# Substitutions in a minibinder against a Eubacteriales oxidoreductase

The target is an oxidoreductase domain-containing protein from Eubacteriales, and the site poses a problem of mixed chemistry. It is built mostly from loops, where nonpolar side chains lie among arginines, lysines, acids and amides. A binder has to cover the greasy patches while leaving the neighboring polar groups with either a partner or access to water.

Target sequence: MVRVGIVGVGNTIGIAGNHIDGYLRVPEAKITAVYDIIRERAAGYIEKFGLEGAKACESYEELLDLVDAVSICTPNASHIELTVQALKAGKHVLCEKPFGVDALECQKALNYAEMSGRVCMIGLCYRGIPGYMYLKKLIDDGSLGKIFYIRQSLGGNRIANPQVKLEWRMQKELSGPGAMADFGSHMLDIGDMLIRDTVGPITEVQCMSGIMVEERDRVHGNGRGSVDNDDVAMFSARTRDGVLLSYTASRIGSRHTVEVYGSGGNAVFDGADHFSLQIQKKDPEGGYLGAPECVKVPEEMYLINENVPKTPFAINFYFEIKQFIDAIEKGTPVDTDFQRGIYIQKLIDALQESSDCGCSVPIDFE

Starting design, a helical minibinder of 72 residues: LTEYEKSELETIARAAENERFMIIFEYAEDAHFEFGEVNGRSQEDIDKVKQIYDYANAGKLQDAYDLAMELL

Backbone model:
């Protein structure tokens, strides 16, 4: 029985609740403590989710004394400090994305993690999407043949509305890159998950980015302010073994697609349906690809027990939480470790550099 | 409610009727920001927007719909 603490339930919509739902579905875990800087929020979540025997702690230190592992669901600025404190206390850590504010800060947490021998995982929950699991299986078992290239799009369309006010996320000083980081981080993680075992890591990127709505009304006071990070980033990448990737990260267009093109066929994931792929298999006699066929993800790939939720997003967190607990209990590998987080941050930094200089940027992990 | 806030809740309600889970999540997150950071609504109303998200995440789309309509 892994005793779990939930840290931060107040300032983010849905995230702490998603972690709690995941833990309630894993029999080997029990939530024994909840902490928030506003204690009433912790007590409220214990009542809301029926967390029998859990304590609303008065401090983080008190929570750490009651648990074996923590889920850190706080705002980004506190992630590394809370992670390092938990590791010093000998606790396993699941830290929500984004991992930290820069690569140097993230490296600090990795150093403590390597010394601690604890399970350390980043909340990159898109890996739990059944369509991505099946897409990875098709790549790994050779069903698509040799992989030639991959295209991804990810975005929302709320910010396309010019009436949306100037938010802190639109300010480079406060948040860094815009769509490039917000959506690109997920896309880079998924791309790496799908192909790294087959064709190696990304070794080169090239990016163009832009601001589509340049001014917005301020949240406070009268007047308008400037947006200074990207609304759209379009970029390409190359892997060690020569596979090409192309990406559109957007705050303007609502898309969620991953397209894989191989010598034996093509497969397309569309986020409108997390439980199926559109597949075109090559004609047995070669040459012409038939019309796309909608193929459901085999249920046995994700309905591995009666506790698996069937709703999008909830299922993502279930598999993230299950991987975390299995790593603690069984010593199974963690795909989304702290080295992964640094890799993704380095890619985002390179994308920004490429956009700034108008040139390709090599990726060196030495 | 502002016209923008109403449009967000109406979008959530339509998405709930059409089983468009990811639309609900996106627009509930936006509505949460609008209710709290932009317009300073009561904590009770801000919490109801969070509850819409939680209902959808649990697959309780009728409850998400009903709560969006209550706020309208």
């Amino acid at each position: 029985m892994v005793r779990v603490g939930i840290v931060g339930v107040g300032n983010t919509i849905g995230i702490a609740g998603n972690h709690i739902d995941g833990y309630l579905r894993v029999p080997e875990a029990k939530i024994t403590a909840v902490y928030d800087i506003i204690r009433e929020r912790a007590a409220g979540y214990i009542e809301k989710f029926g967390l029998e025997g859990a304590k609303a702690c008065e401090s983080y230190e008190e929570l750490l004394d009651l648990v074996d592992a923590v889920s850190i669901c706080t705002p980004n600025a506190s992630h590394i400090e809370l992670t390092v404190q938990a590791l010093k206390a000998g606790k396993h850590v699941l830290c929500e994305k984004p991992f930290g504010v820069d690569a140097l800060e993230c490296q600090k947490a990795l150093n403590y993690a390597e010394m601690s021998g604890r399970v350390c995982m980043i909340g990159l929950c898109y890996r739990g999407i059944p369509g991505y699991m099946y897409l990875k299986k098709l790549i790994d078992d050779g069903s698509l043949g040799k992989i030639f290239y991959i295209r991804q799009s990810l975005g929302g369309n709320r910010i396309a509305n010019p009436q949306v006010k100037l938010e802190w996320r639109m300010q480079k000083e406060l948040s860094g890159p815009g769509a490039m980081a917000d959506f690109g981080s997920h896309m880079l993680d998924i791309g790496d998950m799908l192909i790294r075992d087959t064709v190696g890591p990304i070794t080169e990127v090239q990016c163009m980015s832009g601001i589509m709505v340049e001014e917005r009304d301020r949240v406070h006071g009268n007047g308008r302010g400037s947006v200074d990070n990207d609304d759209v980033a379009m970029f390409s990448a190359r892997t060690r073994d020569g596979v090409l990737l192309s990406y559109t990260a957007s705050r303007i267009g609502s898309r969620h697609t991953v397209e894989v093109y191989g010598s034996g066929g093509n497969a397309v994931f569309d986020g409108a349906d997390h439980f199926s792929l559109q597949i075109q298999k090559k004609d047995p006699e070669g040459g012409y690809l038939g019309a796309p066929e909608c193929v459901k993800v085999p249920e046995e790939m994700y309905l591995i027990n009666e506790n698996v939720p069937k709703t999008p997003f909830a299922i993502n967190f279930y598999f993230e939480i299950k991987q975390f607990i299995d790593a603690i209990e069984k010593g199974t590998p963690v795909d989304t470790d702290f080295q992964r987080g640094i890799y993704i941050q380095k890619l985002i930094d390179a994308l920004q550099e490429s956009s700034d200089c108008g040139c390709s940027v090599p990726i060196d992990f030495e | 409610l502002t016209e923008y806030e109403k449009s967000e809740l109406e979008t959530i309600a339509r998405a709930a009727e059409n089983e468009r889970f990811m639309i609900i999540f996106e627009y509930a997150e936006d509505a949460h920001f609008e209710f709290g950071e932009v317009n300073g609504r009561s904590q009770e109303d801000i919490d109801k927007v969070k509850q819409i998200y939680d209902y959808a995440n649990a697959g309780k789309l009728q409850d998400a719909y009903d709560l969006a309509m209550e706020l309208l």

Every structure and effect reported here comes from computer prediction, not measurement. Each mutant is built on the incumbent, the best design so far, and compared with it.

## 1. Histidine in place of Met22, glutamate in place of Asp30

Once these two substitutions are introduced, the design becomes a weaker binder in the prediction. In the incumbent's second helix, Met22 rests against target His274 and Phe313, and Asp30 forms a salt bridge with target Arg158. The mutant cannot be placed reliably on the target. A polar, less flexible histidine may suit that aromatic surface poorly, but this pair alone cannot show which substitution is responsible. The starting design remains the incumbent.

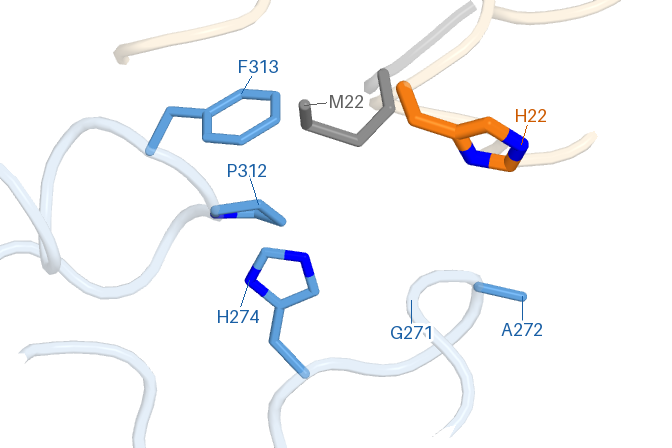
Histidine in place of binder Met22, with the old side chain gray, the new one orange, and target residues, including His274, Pro312 and Phe313, blue. Only one of the repeated predictions is pictured each time, with dashes for its possible hydrogen bonds; a bond that most other predictions lack is treated as absent in the text.

## 2. Proline in place of Glu29, phenylalanine in place of Tyr53

Taken together, these substitutions appear to disfavor predicted binding strongly. Binder Glu29, in helix 2, contacts target Ile13, while binder Tyr53, in helix 3, covers target Ile13, Gly14 and Phe313. No dependable bound arrangement emerges for the mutant. Proline lacks a backbone hydrogen bond donor and could distort the helix, and phenylalanine removes a hydroxyl from the interface. Either could contribute, and neither is kept.

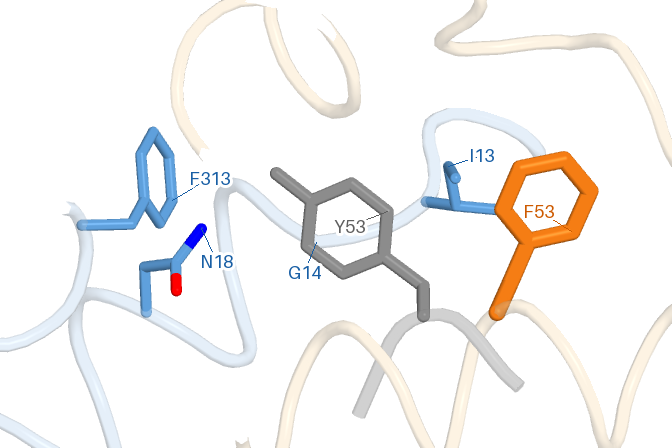
Phenylalanine in place of binder Tyr53, with target Ile13, Gly14, Asn18 and Phe313.

## 3. Glutamate in place of Asp30

If this substitution alone were made, binding would be expected to stay about the same. The longer acid keeps the packing and salt bridge with target Arg158, and it no longer sits close to the like charge of target Glu167. That relief brings no evident gain, so Asp30 stays. The result also points to histidine at binder position 22 as the likelier liability in mutant 1.

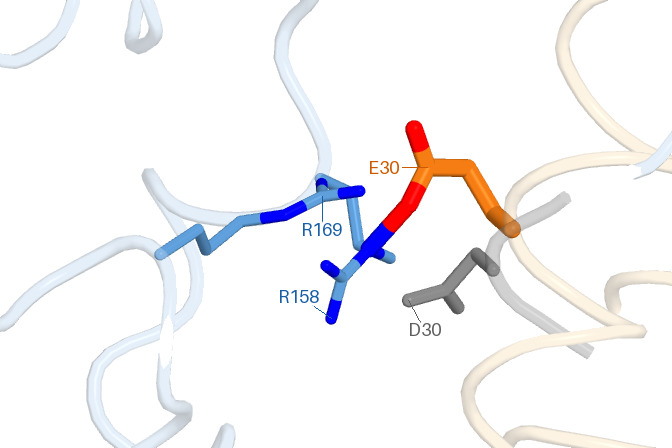
Glutamate in place of binder Asp30, with target Arg158 and Arg169.

## 4. Serine in place of Gln51

The Ser51 mutant, set against the incumbent, is predicted to be an equivalent binder. Both glutamine and serine at this helix 3 position only graze target Lys48, so shortening the side chain probably removes little of value. The incumbent is unchanged.

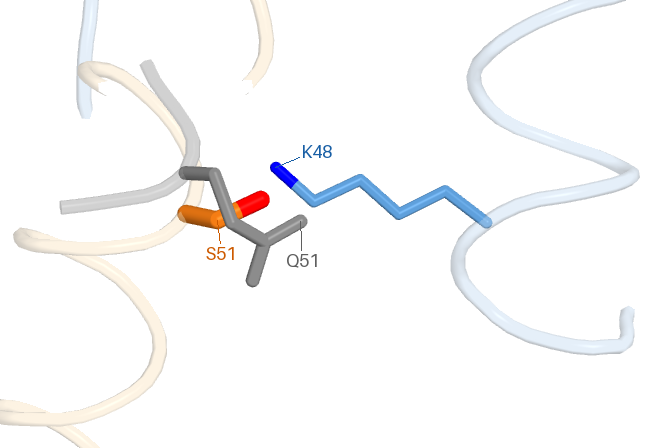
Serine in place of binder Gln51, with target Lys48.

## 5. Glutamine in place of Tyr4

Once glutamine is introduced here, modelled binding becomes far weaker. Tyr4, in the binder's first helix, lies against target Val164. The mutant's position on the target is too uncertain for its contacts to be read, but a polar amide is plausibly a poor replacement for the nonpolar surface that covers the valine. Tyr4 is retained.

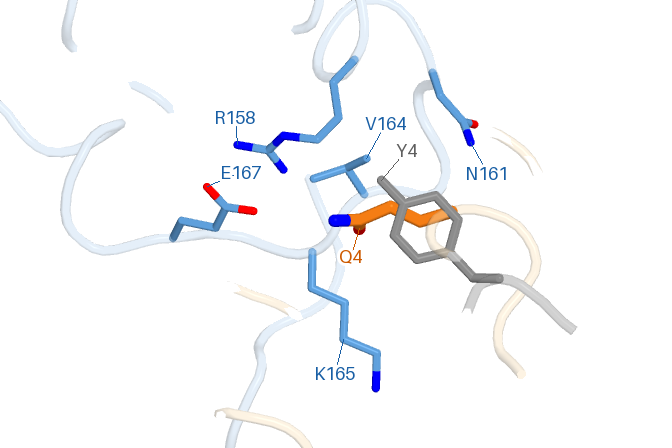
Glutamine in place of binder Tyr4, with target Arg158, Asn161, Val164, Lys165 and Glu167.

## 6. Glycine in place of Asp30

Taken on its own, this substitution appears to favor binding in the prediction. Glycine gives up the salt bridge and hardly reaches target Arg158. Elsewhere, binder Glu26 gains packing against target Gly156 and Arg158, and binder Tyr4 picks up target Asn161.

Glycine usually costs a helix some stability, but removing the side chain may let the target loop settle closer. Relief of repulsion from target Glu167 seems an incomplete explanation, since glutamate also avoids that close approach and gains nothing. The Gly30 mutant becomes the incumbent.

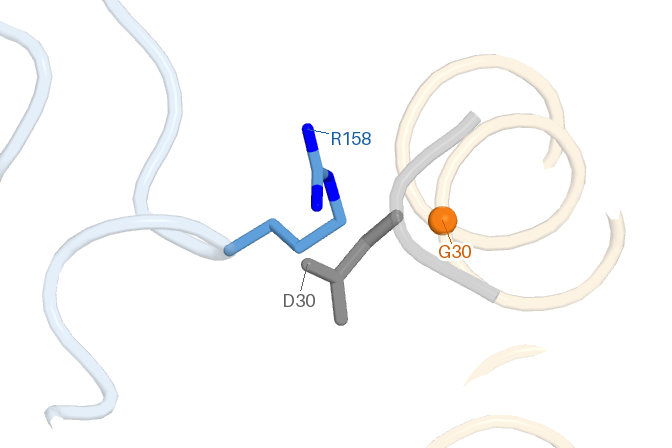
Glycine in place of binder Asp30, with target Arg158.

## 7. Isoleucine in place of His32

If this exchange were made in helix 2, predicted binding would be essentially untouched. Histidine leans on target Ile13, whereas isoleucine meets target Asn11, and binder Tyr53 loses its own contact with Ile13. The packing seems to be redistributed without net benefit, and His32 stays.

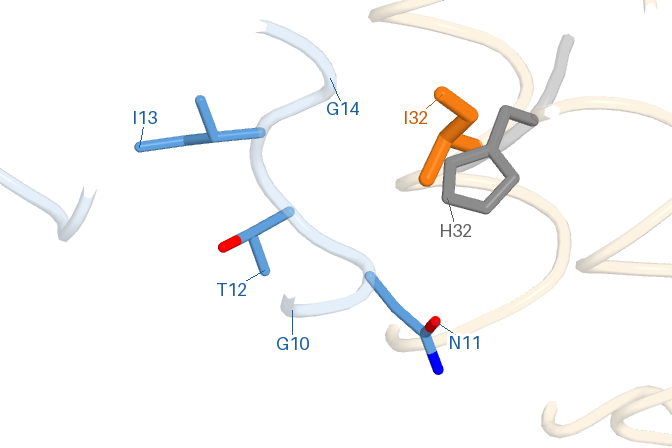
Isoleucine in place of binder His32, with the target segment from Gly10 to Gly14.

## 8. Leucine in place of Tyr4

The Leu4 mutant, set against the incumbent, is computed to be a stronger binder. Tyrosine contacts target Asn161 and Val164, while leucine contacts Gln163 and Val164. In addition, binder Glu8 now lies against target Arg158 and forms a salt bridge with it, and binder Glu37 gains a hydrogen bond to target His220.

Read alongside the glutamine mutant, this suggests that position 4 needs nonpolar character but no aromatic ring. The smaller leucine may also allow a seating that brings the polar partners together. Leu4 joins Gly30 in the incumbent.

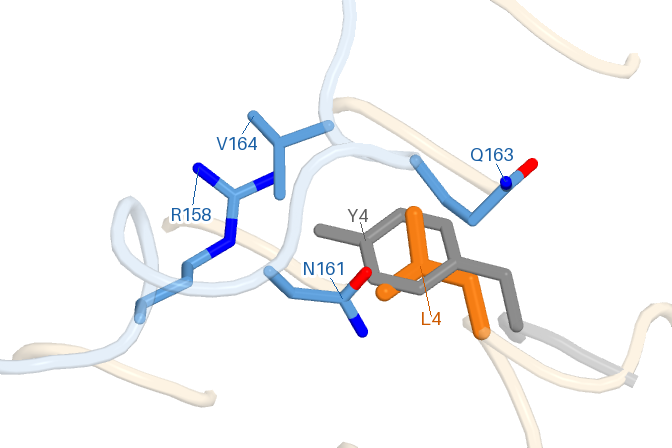
Leucine in place of binder Tyr4, with target Arg158, Asn161, Gln163 and Val164.

## 9. Valine in place of Phe25, arginine in place of Glu29

Once both are introduced into helix 2, the design is predicted to bind much more weakly. In the incumbent, Phe25 meets target Phe313, and Glu29 lies along target Thr12 and Ile13. The mutant yields no trustworthy complex. Valine may be too short to replace the ring, and arginine brings positive charge toward a site that already holds target Arg158 and Arg169. These possible costs cannot be separated, and both substitutions are dropped.

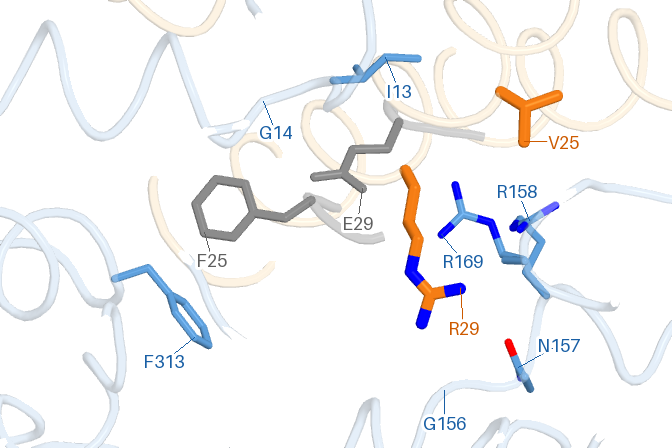
Arginine in place of binder Glu29 and valine in place of binder Phe25, with target residues including Ile13, Arg158, Arg169 and Phe313.

## 10. Tyrosine in place of Phe21, glutamate in place of Lys50

Taken as a pair, these substitutions appear to favor modelled binding. In helix 2, Tyr21 sits against target Thr311 and Pro312 just as phenylalanine does. In helix 3, Glu50 keeps lysine's contact with target Ile13 and adds a hydrogen bond to target Tyr45 and a salt bridge with target Lys48.

The charge reversal offers the more visible explanation, since it puts an acid beside a target base, although neither substitution is tested alone. Both pass into the new incumbent.

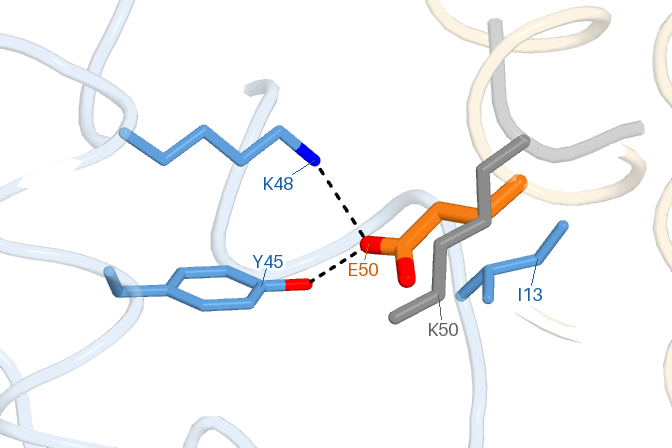
Glutamate in place of binder Lys50, with target Ile13, Tyr45 and Lys48.

## 11. Glutamine in place of Glu3, threonine in place of Asn57

If these substitutions were made, little change in binding would be expected. Position 3, in helix 1, has no persistent target contact with either residue. In helix 3, threonine loses asparagine's hydrogen bond to target Asn18 but preserves the backbone hydrogen bond to target Thr311. The bond to Asn18 therefore seems dispensable in this setting. Neither substitution is adopted.

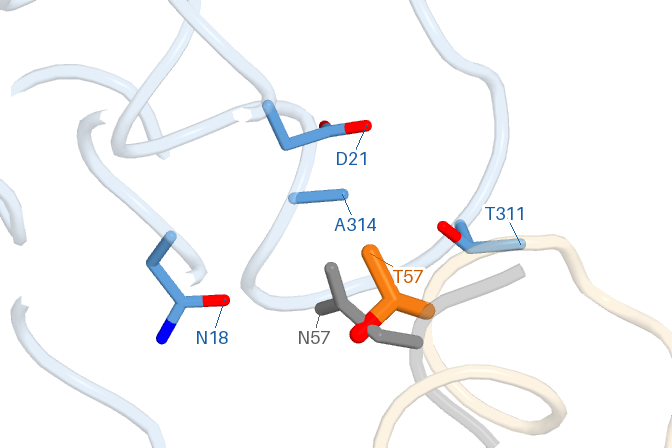
Threonine in place of binder Asn57, with target Asn18, Asp21, Thr311 and Ala314.

## 12. Phenylalanine in place of Glu37, arginine in place of Glu50

This double mutant, set against the incumbent, is a weaker binder by prediction. Binder Glu37 packs against target His220 and hydrogen bonds to it, whereas phenylalanine only brushes target Arg41, Val219 and His220. Binder Arg50 rests on target Tyr45 but lacks glutamate's hydrogen bond to it, along with the contacts to target Ile13 and Lys48.

Binder Gln51 gains a hydrogen bond to target Lys48, while binder Glu34 loses a salt bridge with target Arg158. The net loss of polar pairings is a plausible cause, though its division between the substitutions is unknown. Both glutamates stay.

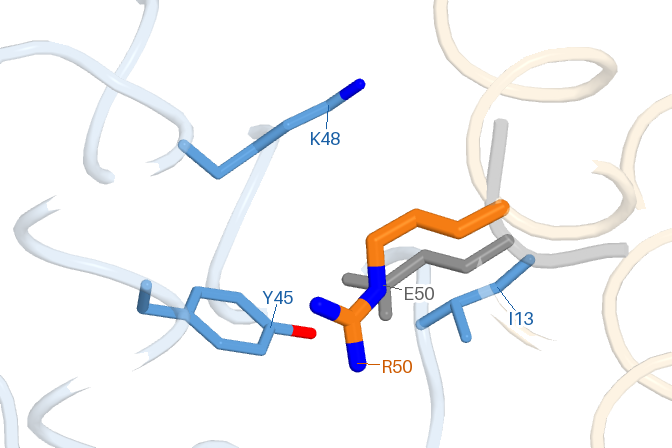
Arginine in place of binder Glu50, with target Ile13, Tyr45 and Lys48.

## 13. Threonine in place of Ala68

Once threonine is introduced here, computed binding becomes neither tighter nor weaker. Neither residue at this helix 4 position makes lasting contact with the target, which probably explains the indifference. Ala68 is kept.

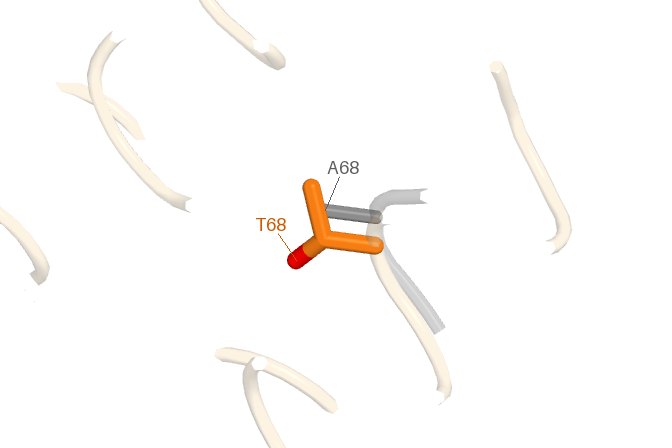
Threonine in place of binder Ala68, with no target residue near enough to be drawn.

## 14. Histidine in place of Glu8, leucine in place of Ala28

Taken together, these substitutions appear binding-neutral in the prediction. In helix 1, His8 still touches target Arg158 but forms no salt bridge. In helix 2, Leu28 skims target Ile13 much as alanine does.

Other contacts shift. Binder Tyr21 reaches target Phe313, and binder Met22 trades target His274 for Leu154 and His256. Binder Glu34 loses its salt bridge with target Arg158, and binder Glu50 its hydrogen bond to target Tyr45. Added packing may offset the lost polar bonds, and the incumbent stands.

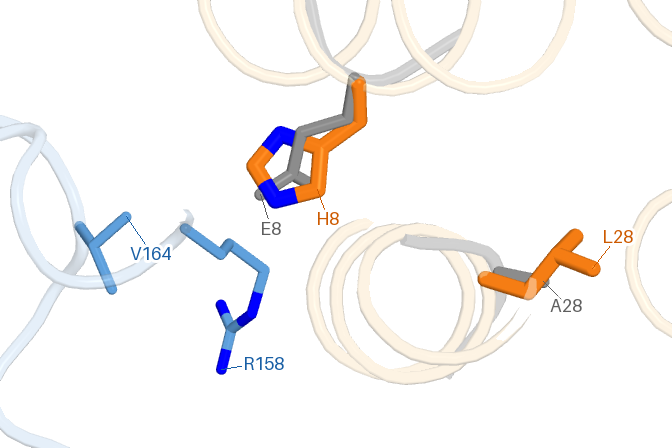
Histidine in place of binder Glu8 and leucine in place of binder Ala28, with target Arg158 and Val164.

## 15. Tryptophan in place of Asp54

If this helix 3 substitution were made, modelled binding would probably be much the same. Aspartate forms a salt bridge with target Lys48, while tryptophan instead lies against target Gly17, Asn18 and Phe49. The broad ring seems to recover about as much as the charge pair provides, and it is not carried forward.

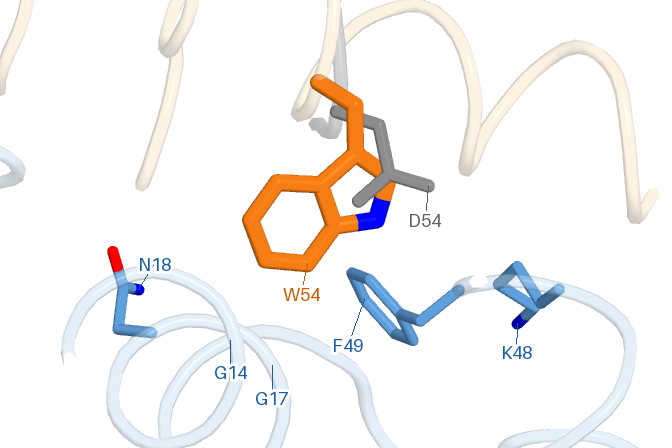
Tryptophan in place of binder Asp54, with target Gly14, Gly17, Asn18, Lys48 and Phe49.

## The final design

The best design in the series is mutant 10, which carries leucine in place of Tyr4, tyrosine in place of Phe21, glycine in place of Asp30 and glutamate in place of Lys50. Its predicted binding is far better than that of the starting design, and its interface is modelled with confidence.

Final sequence: LTELEKSELETIARAAENERYMIIFEYAEGAHFEFGEVNGRSQEDIDKVEQIYDYANAGKLQDAYDLAMELL

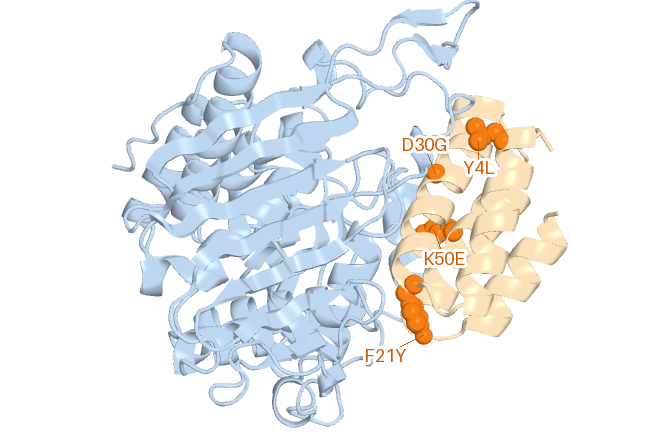
The whole final complex, with the target pale blue, the binder pale orange, and side chains that differ from the start shown as orange spheres.

## What this target wants from a binder

The predictions favor a nonpolar side chain at binder position 4, against target Val164, with leucine ahead of tyrosine and glutamine far behind. At binder position 30, beside target Arg158, they favor glycine over either acid, even at the cost of a salt bridge. These preferences rest on single substitutions and are the best supported.

Helix 2 carries most of the modelled interface. The favored design presents aromatic rings at positions 21 and 25 and methionine at 22 to target His274 and the loop from Thr311 to Phe313. Binder Glu29, His32 and Tyr53 gather around target Ile13. Acids supply much of the polar pairing: binder Glu8, Glu26 and Glu34 engage target Arg158, binder Glu29 meets target Arg169, binder Glu37 meets target His220, and binder Glu50 meets target Tyr45 and Lys48. Not every pairing appears essential, since the substitutions tried at binder positions 8, 32, 54 and 57 are tolerated, as are those at the more peripheral 3, 28, 51 and 68.

The predictions argue against a polar amide at binder position 4 and probably against histidine at 22. With less certainty, because the substitutions come in pairs, they also argue against shrinking Phe25, placing proline or arginine at 29, removing the hydroxyl of Tyr53, and replacing the acids at 37 and 50 with an aromatic ring and a positive charge, respectively.